The target was a cupin domain-containing protein from Streptomyces, possibly a single domain of it.

Target sequence: MLPGFSVTSAHDVQATTLNGGLITVKTIKEATPQDPSVIQEYFMAPGADAGEDPHHEVEILYILEGDFHDGEQVWPAGSVISGQPGSVHYPSSASGCRFLAVFPNGMGEAA

Starting binder sequence: EKLYSKKKVKFSKKEKRRIARELRKIKKRVLKKYKDELTEEEYKILDRNMRKVIRAIKNGRVNSGYFMAARMETPKKRKVMADFVQEIEKQ

Backbone model:
Amino acid sequence: MLPGFSVTSAHDVQATTLNGGLITVKTIKEATPQDPSVIQEYFMAPGADAGEDPHHEVEILYILEGDFHDGEQVWPAGSVISGQPGSVHYPSSASGCRFLAVFPNGMGEAA
Amino acid sequence: EKLYSKKKVKFSKKEKRRIARELRKIKKRVLKKYKDELTEEEYKILDRNMRKVIRAIKNGRVNSGYFMAARMETPKKRKVMADFVQEIEKQ
């Protein structure tokens, strides 16, 4: 391993399943004192519905596969969605999707 | 596909009170299950976030909480919140 570098494979991360198994989340990069950023990989099976999803920190989504419904419209693979602190969306996916969620400043537990 | 409306169930005042009461029982049960594993600060944070989930659900966002649970800052808090939302699903 090169000095100053760390590597985590998503294959080695234990998933949490939610929404009756329709939502799978892996936290690939945890916050550390040196680097507060967090990276999660989300999988939403067809029919997944996460309800209300408020944000307390900047969140950047990169839709890797499928279609992400935000409560108003659908965003396809290749979309990058930037959410400011205080924003809310209502994620679901009729057809399924997979995306990364990046929190450059950490996730900030819901205040 | 045209998806302009946000899914929201309208509950009567009586239904909101019933829902909140039922979900508070689940919150108490889950927090008790993990109490010996939690610091006082962790307990307070989990309690606060569970109350936010209950508020969203009683106000009509009935599938709320999954991403809130995933975004707790530590693996332990994520586990406890995941258990909470999974218990809600069983109801």

All structures and binding changes described here were computed predictions, not measurements.

The first variant combined two binder swaps, N63->Q and A82->M. N63, in a loop, had hydrogen-bonded to target D49, while A82, in helix 5, had only grazed target T16 and L18. With these swaps, predicted affinity for the target decreased, so the starting sequence remained the working design. M82 rested against target T16 and L18, but Q63 touched D49 without the hydrogen bond. The longer amide may have fitted poorly there, though the two effects could not be separated.

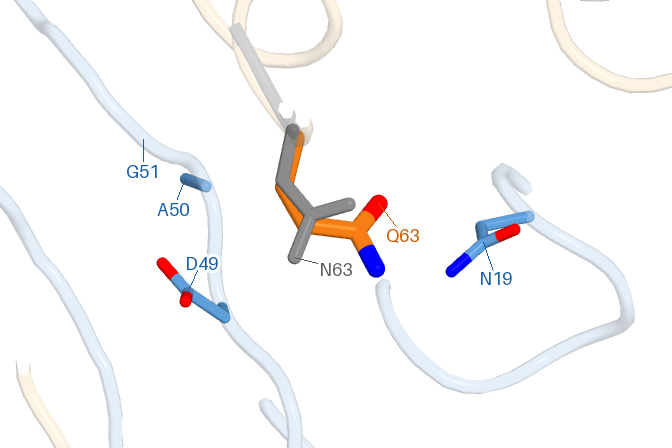
Binder N63->Q, with the old side chain in gray, the new one in orange, and target N19, D49, A50 and G51 in blue. Here and below, any dashes link polar atoms that lie close in one sampled model; a bond that most other predictions lack is treated as absent in the text.

Next came E73->R and Q86->N. The binder's loop residue E73 had hydrogen-bonded to the backbone of target G108 and E109, close to the like charge of E109. Binder Q86, in helix 5, had bonded to the backbone of target T17. Once the pair was introduced, the modelled interaction strengthened, and this became the working design. R73 formed a salt bridge with target E109 and lay against M107 and A111, while N86 kept its bond and added contact with target L18. Replacing repulsion with attraction was a plausible reason, although either swap could have contributed.

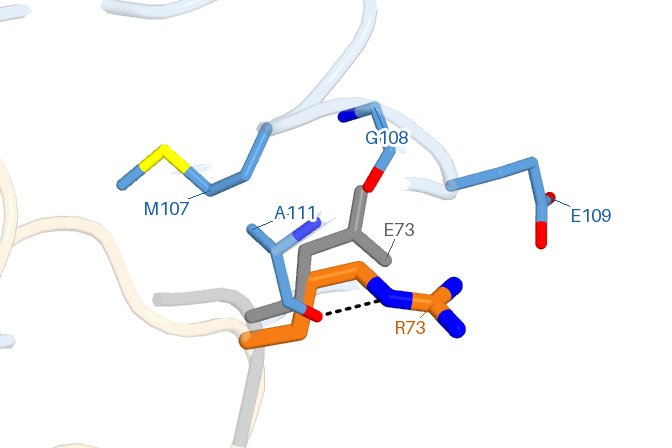
Binder E73->R beside target M107, G108, E109 and A111.

N86->E then changed the binder residue that touched target L18 and bonded to the T17 backbone. The prediction was that this made the binder hold the target less well, and N86 stayed. E86 still touched target L18, but its hydrogen bonds moved to the backbone of N19 and G20. A carboxylate cannot donate a hydrogen bond as an amide can, which may have cost it the link to target T17.

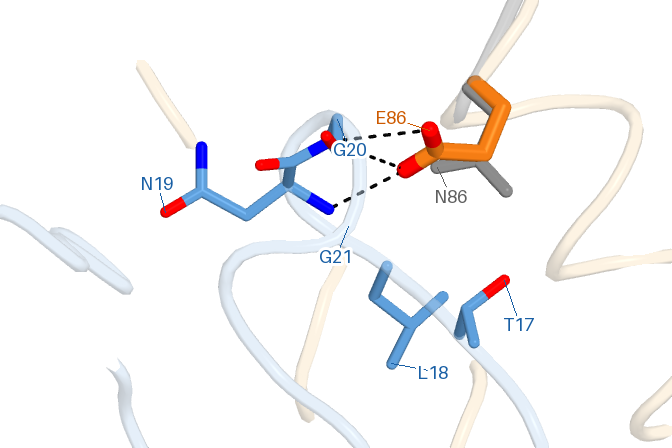
Binder N86->E along target T17 to G21.

Another variant paired N63->I with R73->L. Binder N63 had bonded to both the side chain and backbone of target D49, and R73 had held the salt bridge to target E109. As modelled, this variant bound far less tightly than the working design, and it was dropped. The binder shifted on the target. I63 merely brushed target E52, L73 touched M107 and E109 with no charge pairing, and binder F67 lost target I23. Hydrophobic side chains probably suited these acidic neighbours poorly, though the share of each swap was unknown.

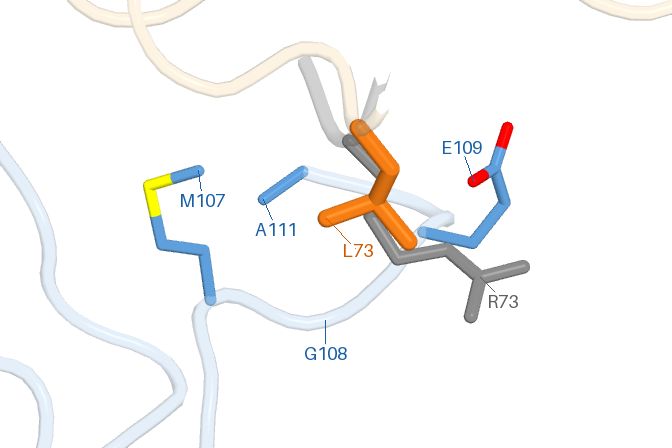
Binder R73->L with target M107, G108, E109 and A111.

R61->M and R71->M replaced two binder arginines. R61, in a loop, had paired with target E52. R71, in helix 4, had formed salt bridges with target D53 and E59 while leaning on F103 and M107. With both methionines in place, expected affinity stayed about level, and the working design was unchanged. M61 touched target G51, E52 and Y90, and M71 touched H55, F103 and M107. Packing by these long, flexible side chains may have made up for the missing salt bridges.

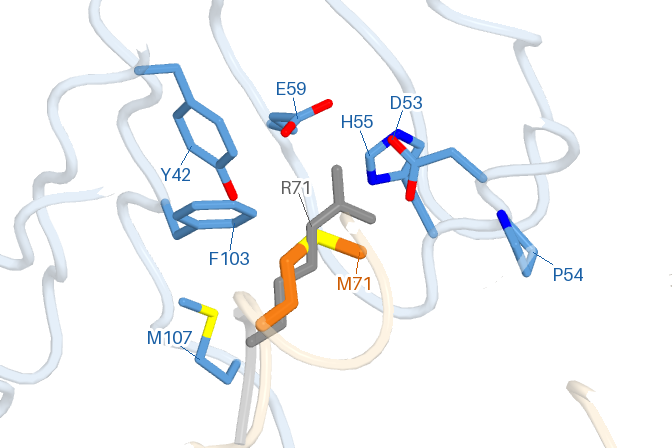
Binder R71->M among target D53, H55, E59, F103 and M107.

In helix 1 of the binder, Y4->N removed a ring that had rested on target H69. Once it was introduced, the computed interaction persisted almost unaltered, and Y4 was retained. N4 made only glancing contact with target D49, and elsewhere binder R73 lost its salt bridge to target E109. Neither that bridge nor the ring's contact seemed essential in this design.

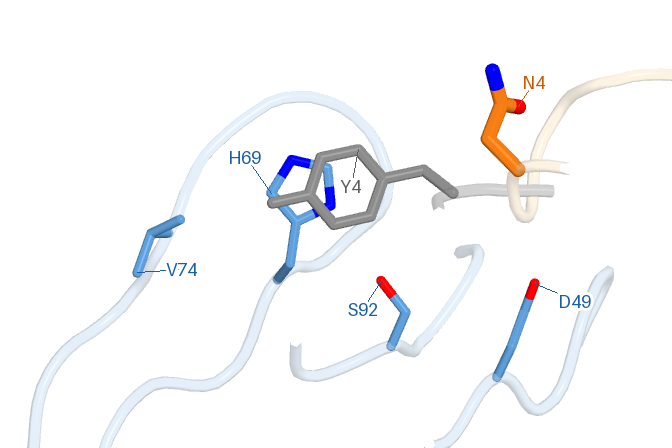
Binder Y4->N near target D49, H69, V74 and S92.

S64->N was tried with R78->I. The binder's loop residue S64 had lightly touched target A50 and E52, while R78, in helix 5, had lain against target T27 and paired with E30. The calculation marked this variant as a weaker binder, and neither swap was kept. N64 remained marginal, I78 touched target T16 instead, and binder N63 lost a hydrogen bond to target D49. Either the missing charge pair or a disturbed loop could have explained the decline.

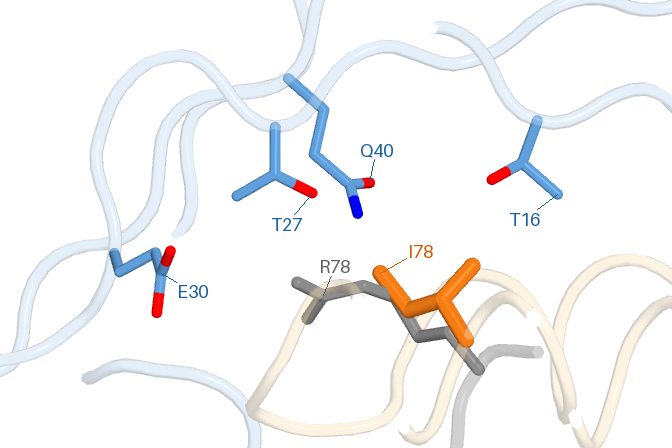
Binder R78->I with target T16, T27, E30 and Q40.

Y4->H and R71->V followed. Binder Y4 had contacted target H69, and R71 had reached both the acidic D53 and E59 and the hydrophobic F103 and M107 of the target. Taken as a whole, the variant was predicted to bind much less tightly than the working design, and it was set aside. H4 touched target G71 and Y90, while V71 kept the hydrophobic contacts without the salt bridges. Since methionine had been tolerated at 71, valine's short, branched shape was a likelier problem than lost charge alone, though H4 may also have mattered.

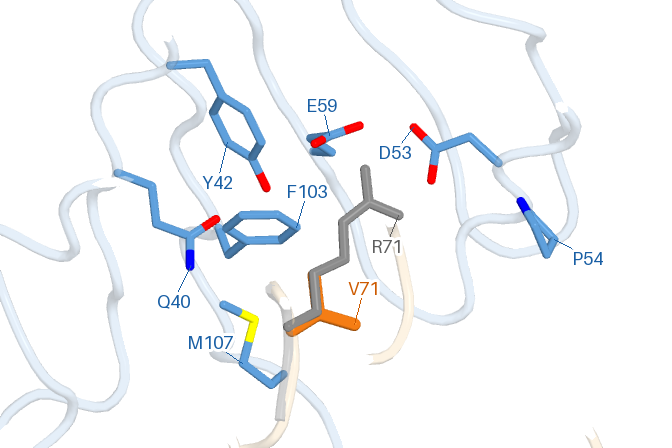
Binder R71->V among target Y42, D53, E59, F103 and M107.

Y66->R altered a residue in the binder's helix 4 that had sat against target L18 and N19. With this swap, predicted affinity hardly moved, and the working design kept Y66. R66 touched target N19 and A50 and bonded to the backbone of D49, while binder N63 lost its own bond to that backbone. The gains and losses may have roughly cancelled.

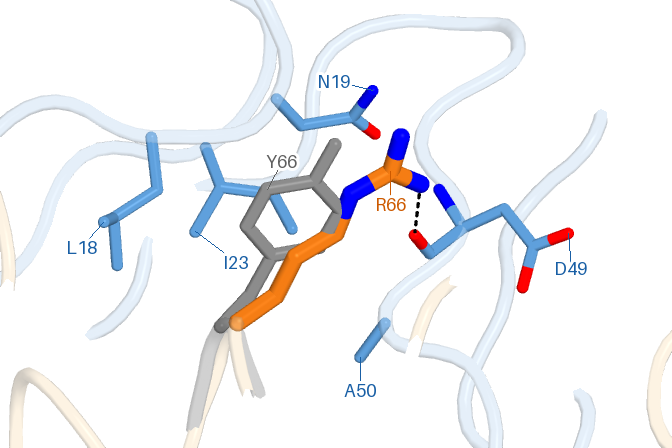
Binder Y66->R beside target L18, N19, I23, D49 and A50.

R71->M was then combined with N63->Y. Binder R71 had supplied the salt bridges to target D53 and E59, and N63 the hydrogen bonds to target D49. Once both swaps were in, the modelled interaction weakened sharply, and the variant was discarded. The binder changed position, with Y63 making a backbone-to-backbone bond to target E52 and M71 touching only M107. The earlier tolerance of M71 cast suspicion on the bulky tyrosine, although M71 had then been accompanied by a different swap.

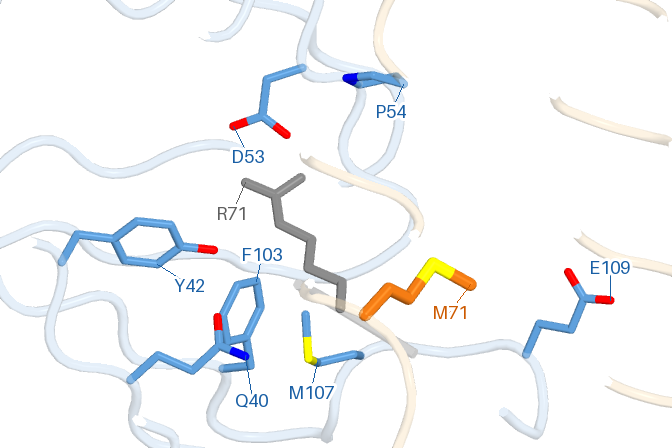
Binder R71->M with target Y42, D53, P54, F103 and M107.

V62->P changed a binder loop residue that had made no lasting contact with the target. By the prediction, it made the binder bind better, and it entered the working design. P62 lay against target Y90 and formed a backbone hydrogen bond with E52. Binder N63 also bonded to target E52, and S64 to the backbone of target A50, while binder K6 let go of target E72 and Y90. Proline restricts the backbone and may have favored a loop shape that fitted this surface.

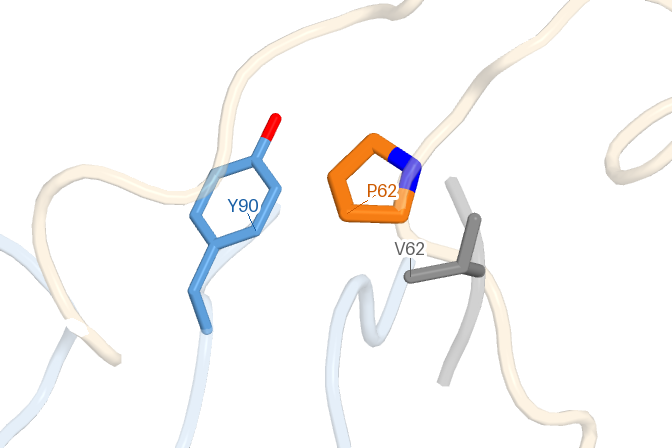
Binder V62->P next to target Y90.

Y66->N and F67->V replaced neighbouring rings in the binder's helix 4. Y66 had touched target L18, N19 and A50, while F67 had filled a pocket lined by target I23, Y42, M44, A50, D53, P91 and F99. Taken together, the swaps were expected to give looser binding than the working design, and they were not adopted. N66 kept the tyrosine's partners and bonded to the backbone of target N19, but V67 reached only D53. Emptying a largely hydrophobic pocket was the likely cost, though this variant did not isolate it.

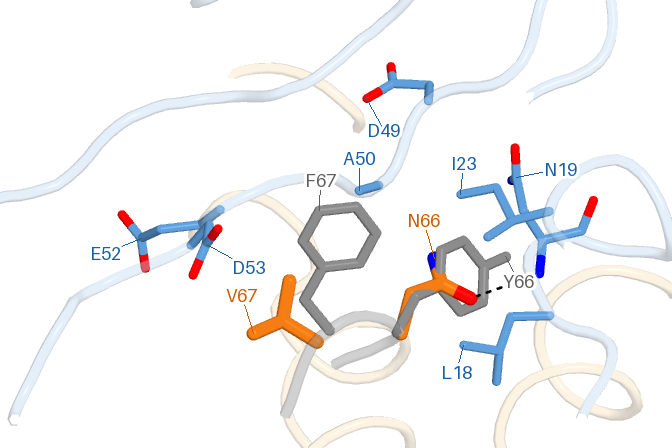
Binder F67->V and Y66->N with target L18, N19, I23, A50 and D53.

S5->E came with R71->K. Binder S5, in helix 1, had no steady partner, while R71 still bridged to target D53 and E59 and touched F103 and M107. With this pair, computed affinity increased, and both swaps were carried forward. K71 kept all those partners except E59 and bonded to the backbone of target P54. E5 made no consistent contact, but nearby binder K2 paired with target E72, and binder L3 met target H69. Several loop bonds to target E52 disappeared, including that of binder P62. A better fit of lysine, a resettled helix 1, or both may have been responsible.

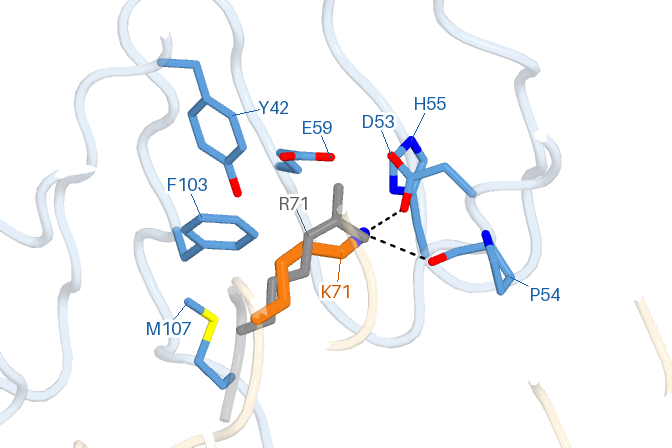
Binder R71->K among target D53, P54, E59, F103 and M107.

Y66->K replaced the binder tyrosine that now rested on target L18, N19 and I23. Once lysine was introduced, the predicted interaction weakened, so Y66 stayed. K66 touched target N19 and A50 and bonded to the D49 backbone, while the binder's K2 and Y4 lost links to target E72 and G71. Lost ring packing may have mattered, but arginine had made the same contacts without penalty in an earlier working design, so the local contacts did not fully explain the result.

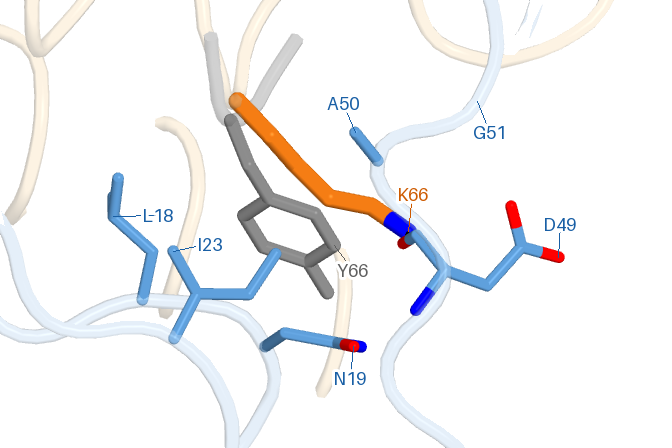
Binder Y66->K beside target L18, N19, I23, D49 and A50.

K71->N shortened the binder side chain that had paired with target D53, bonded to the P54 backbone and leaned on F103 and M107. The computed verdict was a far weaker binder, and K71 was retained. N71 touched only target M107. It apparently offered neither the charge to pair with the acidic residues nor the long nonpolar reach that methionine had provided.

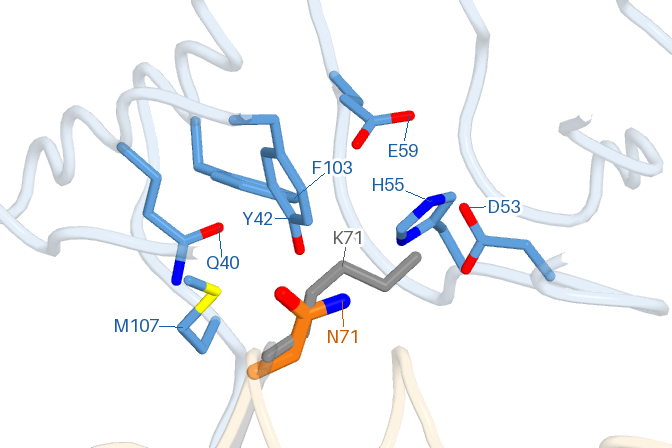
Binder K71->N among target D53, H55, E59, F103 and M107.

F67->K put a charge in place of the binder ring that occupied the pocket around target I23, Y42, M44, P91 and F99. Taken alone, this swap was predicted to leave binding less tight than in the working design, and it was not kept. K67 formed salt bridges with target D53 and E59 and still touched Y42 and A50, but lost I23, M44, P91 and F99. The new charge pairs probably did not repay the lost packing and the cost of burying an amine.

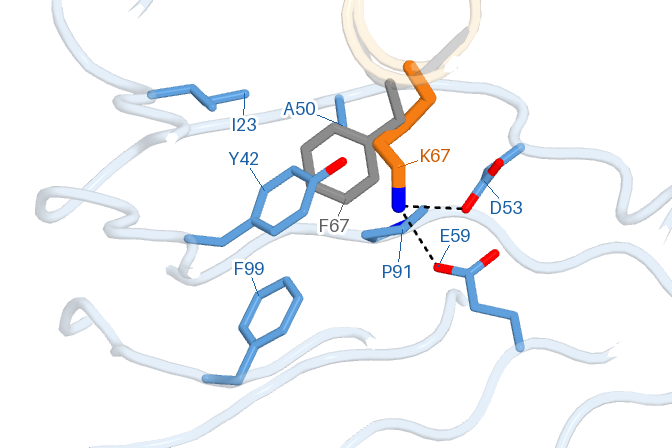
Binder F67->K with target I23, Y42, D53, E59, P91 and F99.

The best design overall carried S5->E, V62->P, R71->K, E73->R and Q86->N. It was predicted to bind far better than the start, and its interface was modelled with confidence.

Final binder sequence: EKLYEKKKVKFSKKEKRRIARELRKIKKRVLKKYKDELTEEEYKILDRNMRKVIRAIKNGRPNSGYFMAAKMRTPKKRKVMADFVNEIEKQ

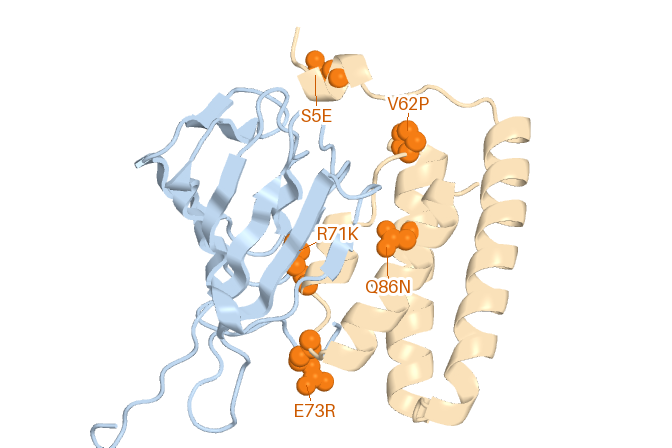
The whole final complex, with the target in pale blue, the binder in pale orange, and side chains that differ from the start as orange spheres.

The predictions favored a binder anchored by helix 4, with an aromatic ring at 67 in the pocket around target Y42, M44 and F99. Binder position 71 called for a long side chain reaching target F103 and M107. The best design had lysine there, paired with target D53, although methionine was tolerated in one pairing. Tyrosine at 66 covered target L18, N19 and I23, and no replacement improved on it.

Around that core, the predictions favored a binder with proline at 62 against target Y90 and small polar residues at 63 and 64 near target D49 and E52. They also favored asparagine at 86 by the backbone of target T17, and arginines at 73 and 78 facing target E109 and E30. The evidence for 63, 64, 73 and 78 came only from paired swaps. The changes to avoid, by these predictions, were a small or charged residue at 67, a short one at 71, lysine at 66, glutamate at 86 and, less certainly, larger residues at 63 or hydrophobic replacements for the arginines at 73 and 78.